# Edits to a minibinder against a DUF866 domain-containing protein

The target was a DUF866 domain-containing protein from Panheteroptera, or possibly one domain of it.

Target sequence: MVKIALNLTAEVENIVELYTSPEYEWNLKLRCTSCNEADDKWHAINPDEEVQGKGGPGSFNFQMKCKFCSNVSTIDIVKDSIRHITAKENGMIENQTIAVFDCRGVEPVAFDPQSDWIAKSEGGYTFESVDFGDDENGDAWFGYDDLAKVSVSVADLKGSFERV

Starting binder sequence: NEEFEKIERKALRKIYRFIVALMTEAGPSIKAINEFVKEFIYLYKKPKDRKEFFKAIRELIEIKKEAEEEVKKKQ

Co-folded model of the target and the binder:
Amino acid sequence: MVKIALNLTAEVENIVELYTSPEYEWNLKLRCTSCNEADDKWHAINPDEEVQGKGGPGSFNFQMKCKFCSNVSTIDIVKDSIRHITAKENGMIENQTIAVFDCRGVEPVAFDPQSDWIAKSEGGYTFESVDFGDDENGDAWFGYDDLAKVSVSVADLKGSFERV
Amino acid sequence: NEEFEKIERKALRKIYRFIVALMTEAGPSIKAINEFVKEFIYLYKKPKDRKEFFKAIRELIEIKKEAEEEVKKKQ
């Protein structure tokens, strides 16, 4: 079992905080560590979902069988690892860990932010339905803070994975 | 390439801020601003549209240079 952190970088304007809603599902591309094959499929991983493990006790958030080598793999989201991301005064989110995944037989290789994000503006407004794009690997959101009467944005949002 | 595209997207983010500030001073409805945001996102995401946009900006800069030279000749 290997713990893998998802780290985020982004450029922001007038945003101080970015985090996932309770409904958020983590969209990952995966590679089997037994045979090193990856498919081109996005997998949605729900932190509240429980899947019973085969041949052993416990449950996991996600389970799959490799279509190439038949190896069974699991992912569990480390529940207390999910964090709110904060922007620095320079308008940057600089390589902050947002979640940790406990992976067995599989590793994540790509992240798609999708929707159901929450952002808090410098002006104190909360955007409860932030969407980074309707296309694959959408990386930007633009909005208007009607309290402070200023533009807001989160752009060039990128995820990277780090073994921890 | 990726560095050029990154520069273009950064310039567009500054333009976004500027236009929203102008619209805010003019006193538009939140509906008008939200409609602009939708059109801006479309421009921001499309490399072809970004190239055409910045081509037009370069042409405007040349027009401005010509206008400035005309004013200098009259002084």

All structures and outcomes here were predicted by computation, and none was tested by experiment.

## K45M

Lys45, in the binder's second helix, formed a salt bridge with target Asp135 before it was replaced by methionine. The modelled interface deteriorated sharply, and the starting sequence remained the working design. The mutant could not be placed reliably on the target. Methionine has much of lysine's length but lacks its charged amino group, so the loss of that tip was a likely cause.

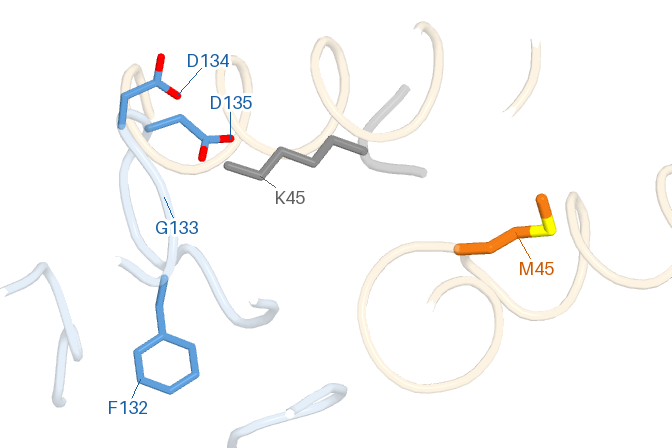
K45M overlaid on the earlier pose near target Phe132, Gly133, Asp134 and Asp135, with the old side chain gray, the new one orange and target residues blue. The close-ups each come from a single predicted structure, whose polar contacts are dashed; a bond that most other predictions lack is treated as absent in the text.

## K6R

In the first helix, arginine replaced binder Lys6, which had no lasting contact with the target. The modelled interface was essentially unchanged, and the edit was not kept. Arg6 found no regular partner either, which probably explained why exchanging one positive side chain for another mattered so little.

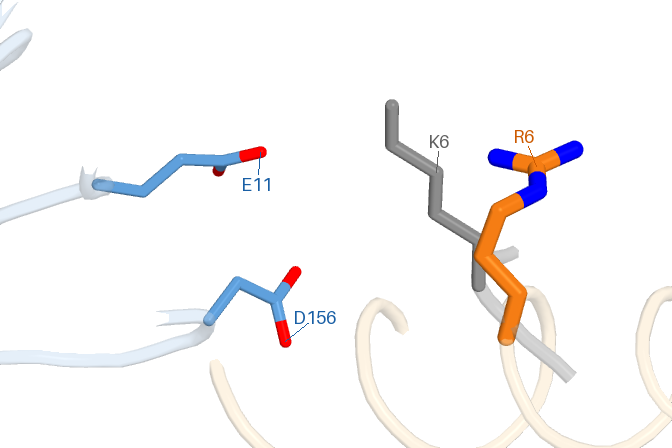
K6R with target Glu11 and Asp156.

## K10R

The same exchange was made a helical turn farther along, at binder Lys10, which also lacked a consistent target partner. The quality of the modelled interface held about level, so lysine stayed. Arg10 did form a salt bridge with target Glu11. That carboxylate already paired with binder Arg13 in the working design, and a further positive partner may have had little to add.

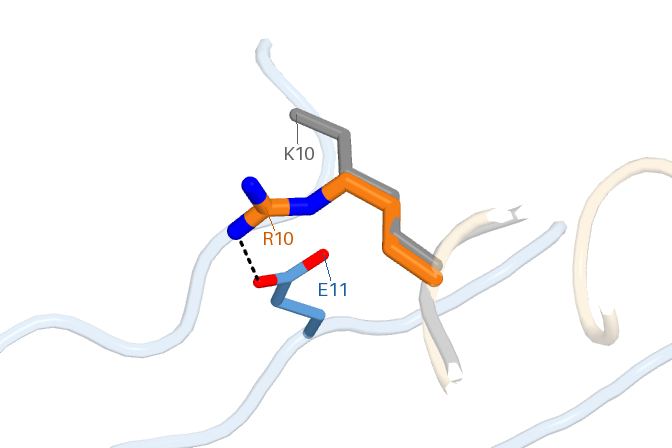
K10R beside target Glu11.

## R9H

Binder Arg9, in the first helix, made salt bridges with target Asp139 and Asp156. With histidine in its place, the modelled interface deteriorated greatly, and the edit was discarded. No dependable arrangement of the complex emerged. Being shorter and mostly uncharged at neutral pH, histidine was presumably a poor substitute beside these acidic loop residues.

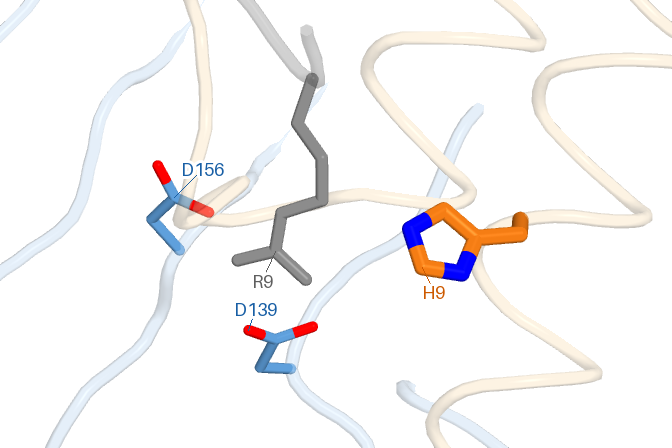
R9H overlaid on the earlier pose, with target Asp139 and Asp156.

## F40H

Histidine was next placed in the second helix, where binder Phe40 lay against target Phe142. A large deterioration of the modelled interface followed, and Phe40 was retained. The mutant's position on the target was uncertain. Histidine is aromatic, but its smaller, more polar ring probably made a poor hydrophobic partner for the target's phenyl group.

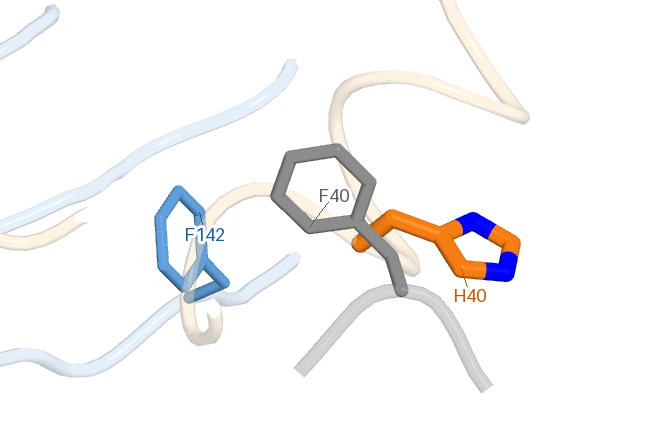
F40H overlaid on the earlier pose, beside target Phe142.

## R9N

This edit put asparagine in place of binder Arg9, the first-helix partner of target Asp139 and Asp156. The modelled interface deteriorated severely, leaving the working design as it was. New contacts could not be assigned with confidence. Asparagine and histidine can both form hydrogen bonds, so their shared result suggested a need for arginine's charge, its reach, or both.

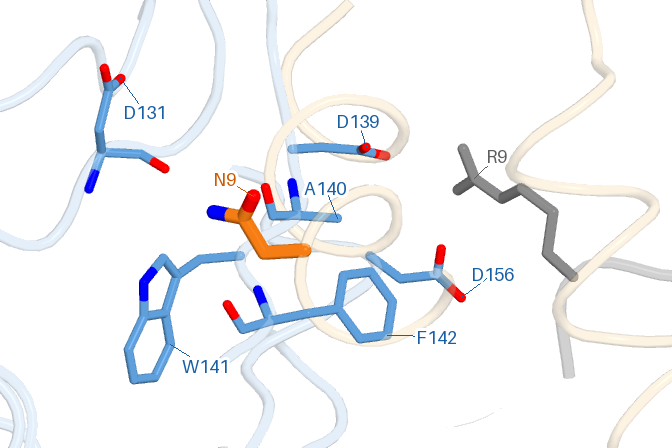
R9N overlaid on the earlier pose, with target residues including Asp139, Phe142 and Asp156.

## I41F

Binder Ile41, another second-helix residue touching target Phe142, became phenylalanine. The edit brought a steep deterioration in the modelled interface and was dropped. The prediction gave no trustworthy placement for the binder. Although aromatic rings can pack well together, this one may have been too bulky for a space that suited isoleucine.

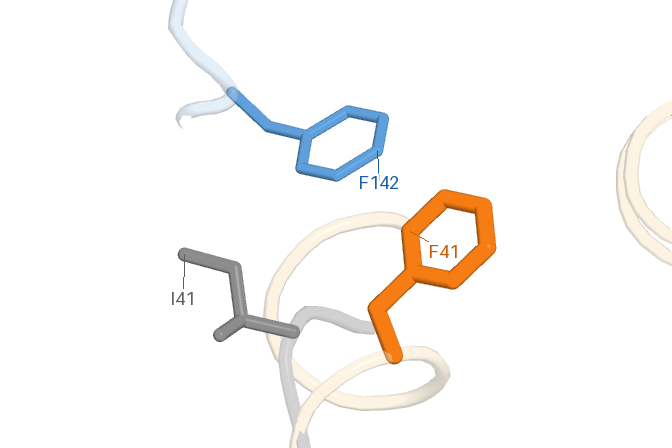
I41F overlaid on the earlier pose, next to target Phe142.

## V20K

Val20, in the binder's first helix, rested against target Tyr144 and Ser151. When it became lysine, the modelled interface deteriorated drastically, so valine stayed. How the mutant would sit on the target was unresolved. A plausible cause was the cost of taking water away from a charged group to fit it against the tyrosine ring.

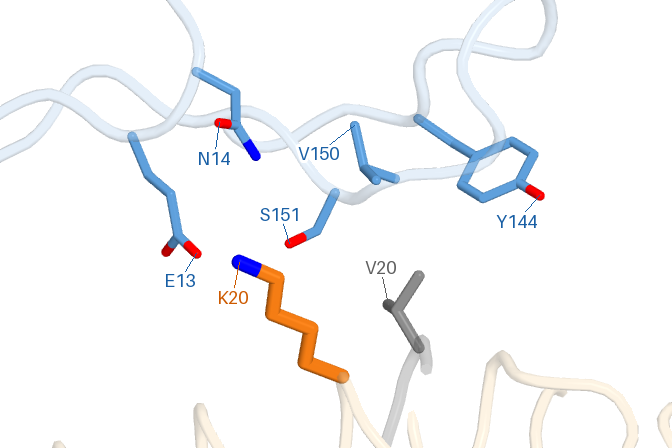
V20K overlaid on the earlier pose, with target residues including Glu13, Tyr144 and Ser151.

## F40V

Valine replaced binder Phe40, the second-helix ring in contact with target Phe142. The modelled interface deteriorated by a wide margin, and the edit was set aside. The mutant had no well-defined binding geometry. Since valine is nonpolar, hydrophobicity alone seemed insufficient here, and together with F40H the result pointed to a need for a large nonpolar surface.

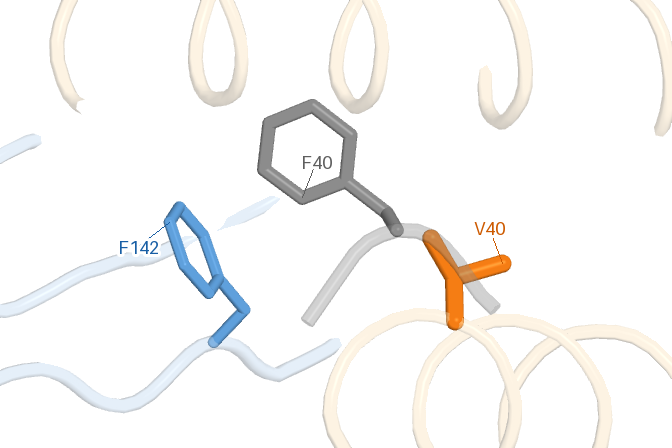
F40V with target Phe142.

## L43T

Binder Leu43, in the second helix, made no persistent target contact and was changed to threonine. Deterioration of the modelled interface was severe, and leucine was kept. The complex could not be predicted reliably, and the contacts offered no explanation. Threonine is smaller, more polar and less favorable in helices, so it may have disturbed the binder's own fold.

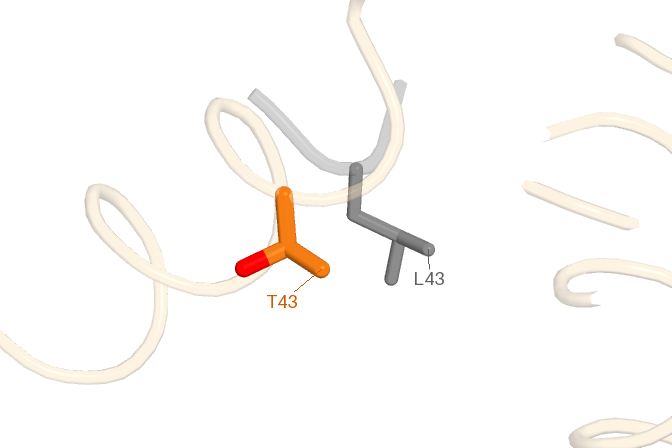
L43T overlaid on the earlier pose, with no target residue near enough to show.

## V20I

Isoleucine was substituted for binder Val20, which met target Tyr144 and Ser151 from the first helix. The modelled interface improved, and this mutant became the working design. Ile20 touched the same target residues. Its extra carbon probably filled the space against them more fully while preserving the branched, nonpolar character that lysine lacked.

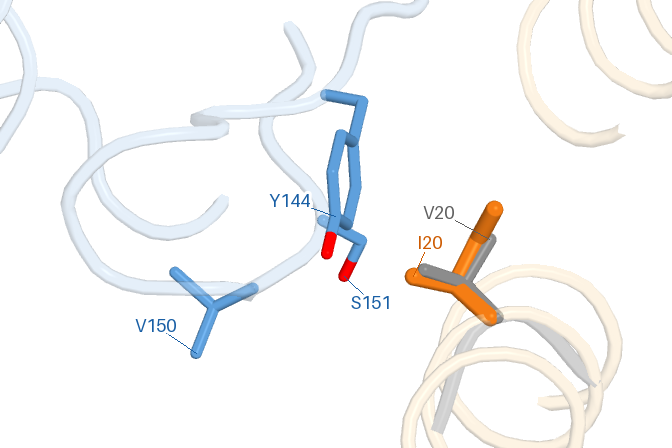
V20I with target Tyr144, Val150 and Ser151.

## K45L

In the working design carrying V20I, binder Lys45 donated a hydrogen bond from the second helix to the backbone of target Phe132. Changing it to leucine made the modelled interface deteriorate greatly, and the edit was abandoned. The binder's placement became doubtful. Neither leucine nor methionine has a side chain that can donate a hydrogen bond or form a salt bridge, which suggested that this target loop favored lysine's amino group.

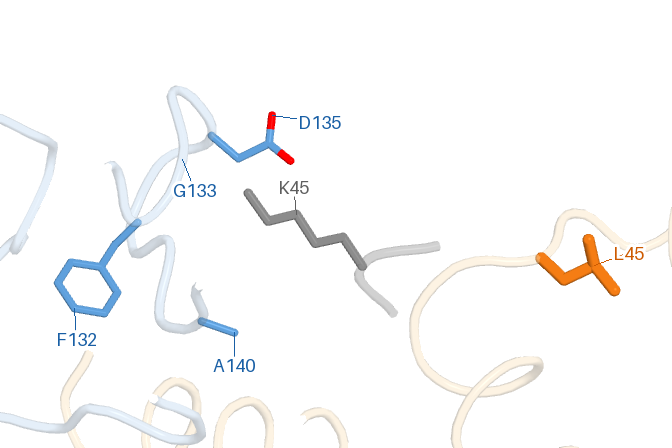
K45L overlaid on the earlier pose, with target Phe132, Gly133, Asp135 and Ala140.

## Y16F

Binder Tyr16, in the first helix, lay against target Phe142 and Ser151 and formed a hydrogen bond with the backbone of Gly143. Replacing it with phenylalanine left the modelled interface about as good as before, and the edit was not adopted. Phe16 preserved the packing but lost the hydrogen bond, and a hydrogen bond from binder Tyr44 to target Asp156 also disappeared. The ring therefore appeared to matter more than its hydroxyl.

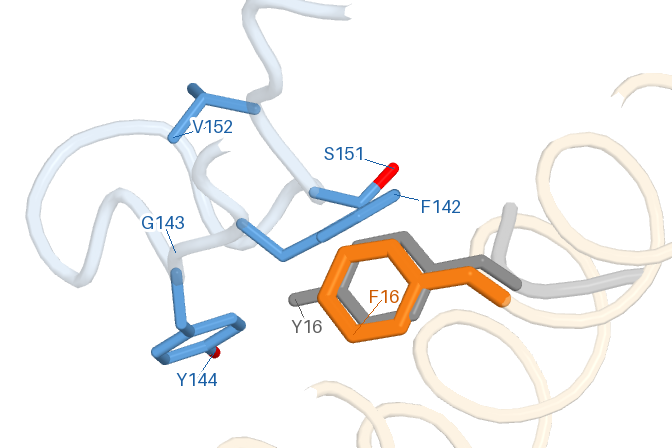
Y16F with target residues including Phe142, Gly143 and Ser151.

## P28K

Lysine replaced binder Pro28, which sat in the loop between the first and second helices without a regular target partner. The result was an improved modelled interface, and P28K joined V20I in the working design. Lys28 made no lasting target contact either, and the hydrogen bond between binder Tyr44 and target Asp156 was lost, so the contacts did not explain the gain. A more flexible loop, or added positive charge toward an acidic target, may have helped.

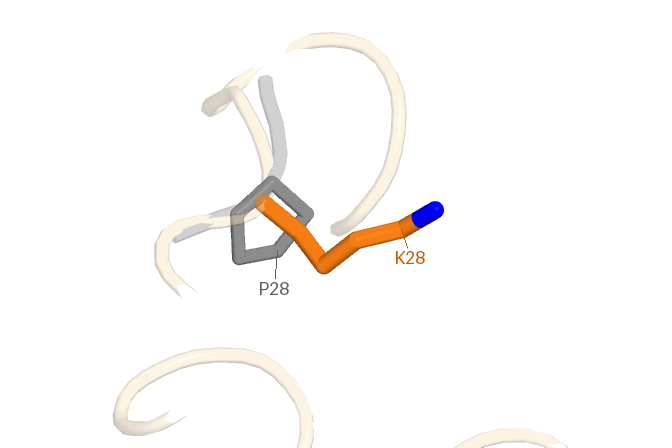
P28K, with no target residue close enough to be drawn.

## P47L

Binder Pro47, in the loop after the second helix, had no stable contact with the target and was exchanged for leucine. The modelled interface deteriorated sharply, so proline remained. No convincing placement was found, and lost contacts could not account for this. Proline's restricted backbone may have helped to shape this particular turn.

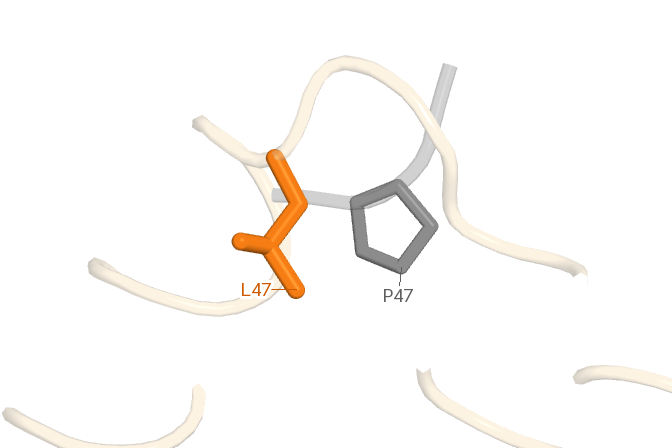
P47L overlaid on the earlier pose, with no target residue within drawing distance.

## F54I

In the third helix, isoleucine took the place of binder Phe54, which did not consistently touch the target. This mutant showed a large deterioration of the modelled interface and was not carried forward. Its orientation on the target was unclear. The cause was presumably indirect, perhaps a loss of packing among the binder's helices.

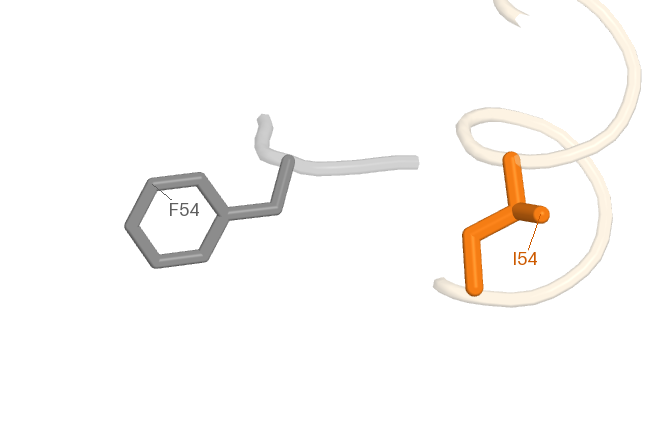
F54I overlaid on the earlier pose, with no target residue near enough to appear.

## I30M

Binder Ile30, early in the second helix, nestled against target Tyr144 and Asp146. With methionine there, the modelled interface deteriorated greatly, and isoleucine was retained. The predicted complex was too uncertain to reveal new contacts. Both residues are hydrophobic, so the site seemed to prefer isoleucine's compact, branched shape to a longer, flexible chain.

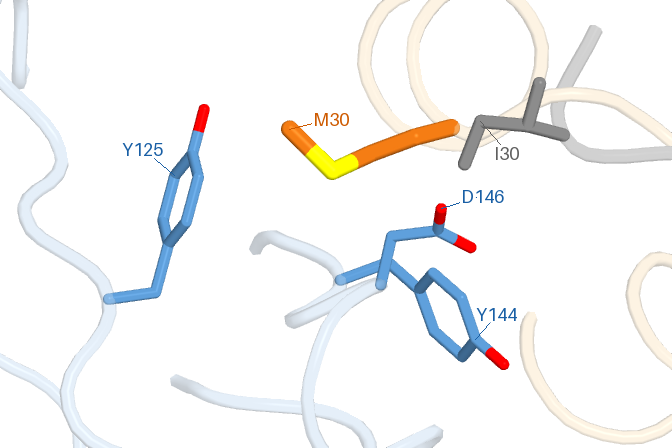
I30M with target Tyr125, Tyr144 and Asp146.

## The final design

The best design overall carried V20I and P28K. Its modelled interface was greatly improved over that of the starting design and was predicted with confidence.

Final binder sequence: NEEFEKIERKALRKIYRFIIALMTEAGKSIKAINEFVKEFIYLYKKPKDRKEFFKAIRELIEIKKEAEEEVKKKQ

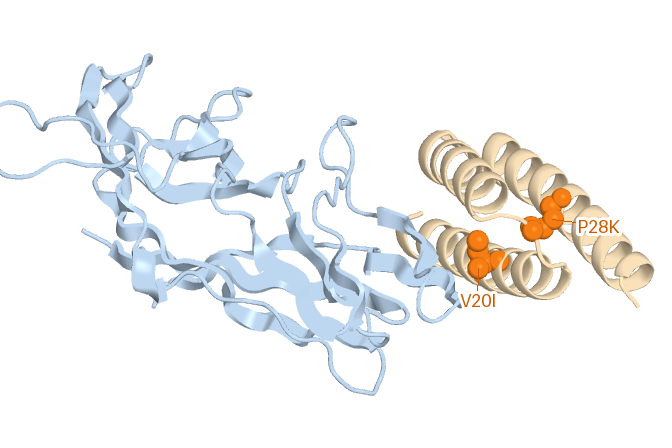
The whole final complex, with the target pale blue, the binder pale orange and the side chains that differ from the start as orange spheres.

## What the predictions favored for this target

The predictions favored a closely fitted hydrophobic face over target Phe142 and Tyr144. Binder Tyr16, Val37, Phe40, Ile41 and Tyr44 gathered around Phe142, while binder Ile20, Ile30 and Ile33 covered Tyr144 and binder Thr24 formed a hydrogen bond to it. Among the residues tried, position 40 did best with phenylalanine and positions 20, 30 and 41 with isoleucine. Position 16 accepted either tyrosine or phenylalanine.

Around that face, long positive side chains were favored. Binder Arg13 paired with target Glu11 and Asp156, and binder Arg17 with target Glu13, although neither arginine was edited. Binder Lys45 ended with hydrogen bonds to the backbone of target Phe132 and Ala140. Binder Arg9 tolerated neither replacement in the starting design, even though its salt bridges were not among the final contacts.

The predictions argued against removing the charge at binder position 9 or 45, placing lysine at 20, shrinking Phe40, or treating hydrophobic residues as interchangeable. Away from the interface, they favored lysine over proline at position 28 and the retention of Leu43, Pro47 and Phe54, which may have held the binding helices in place.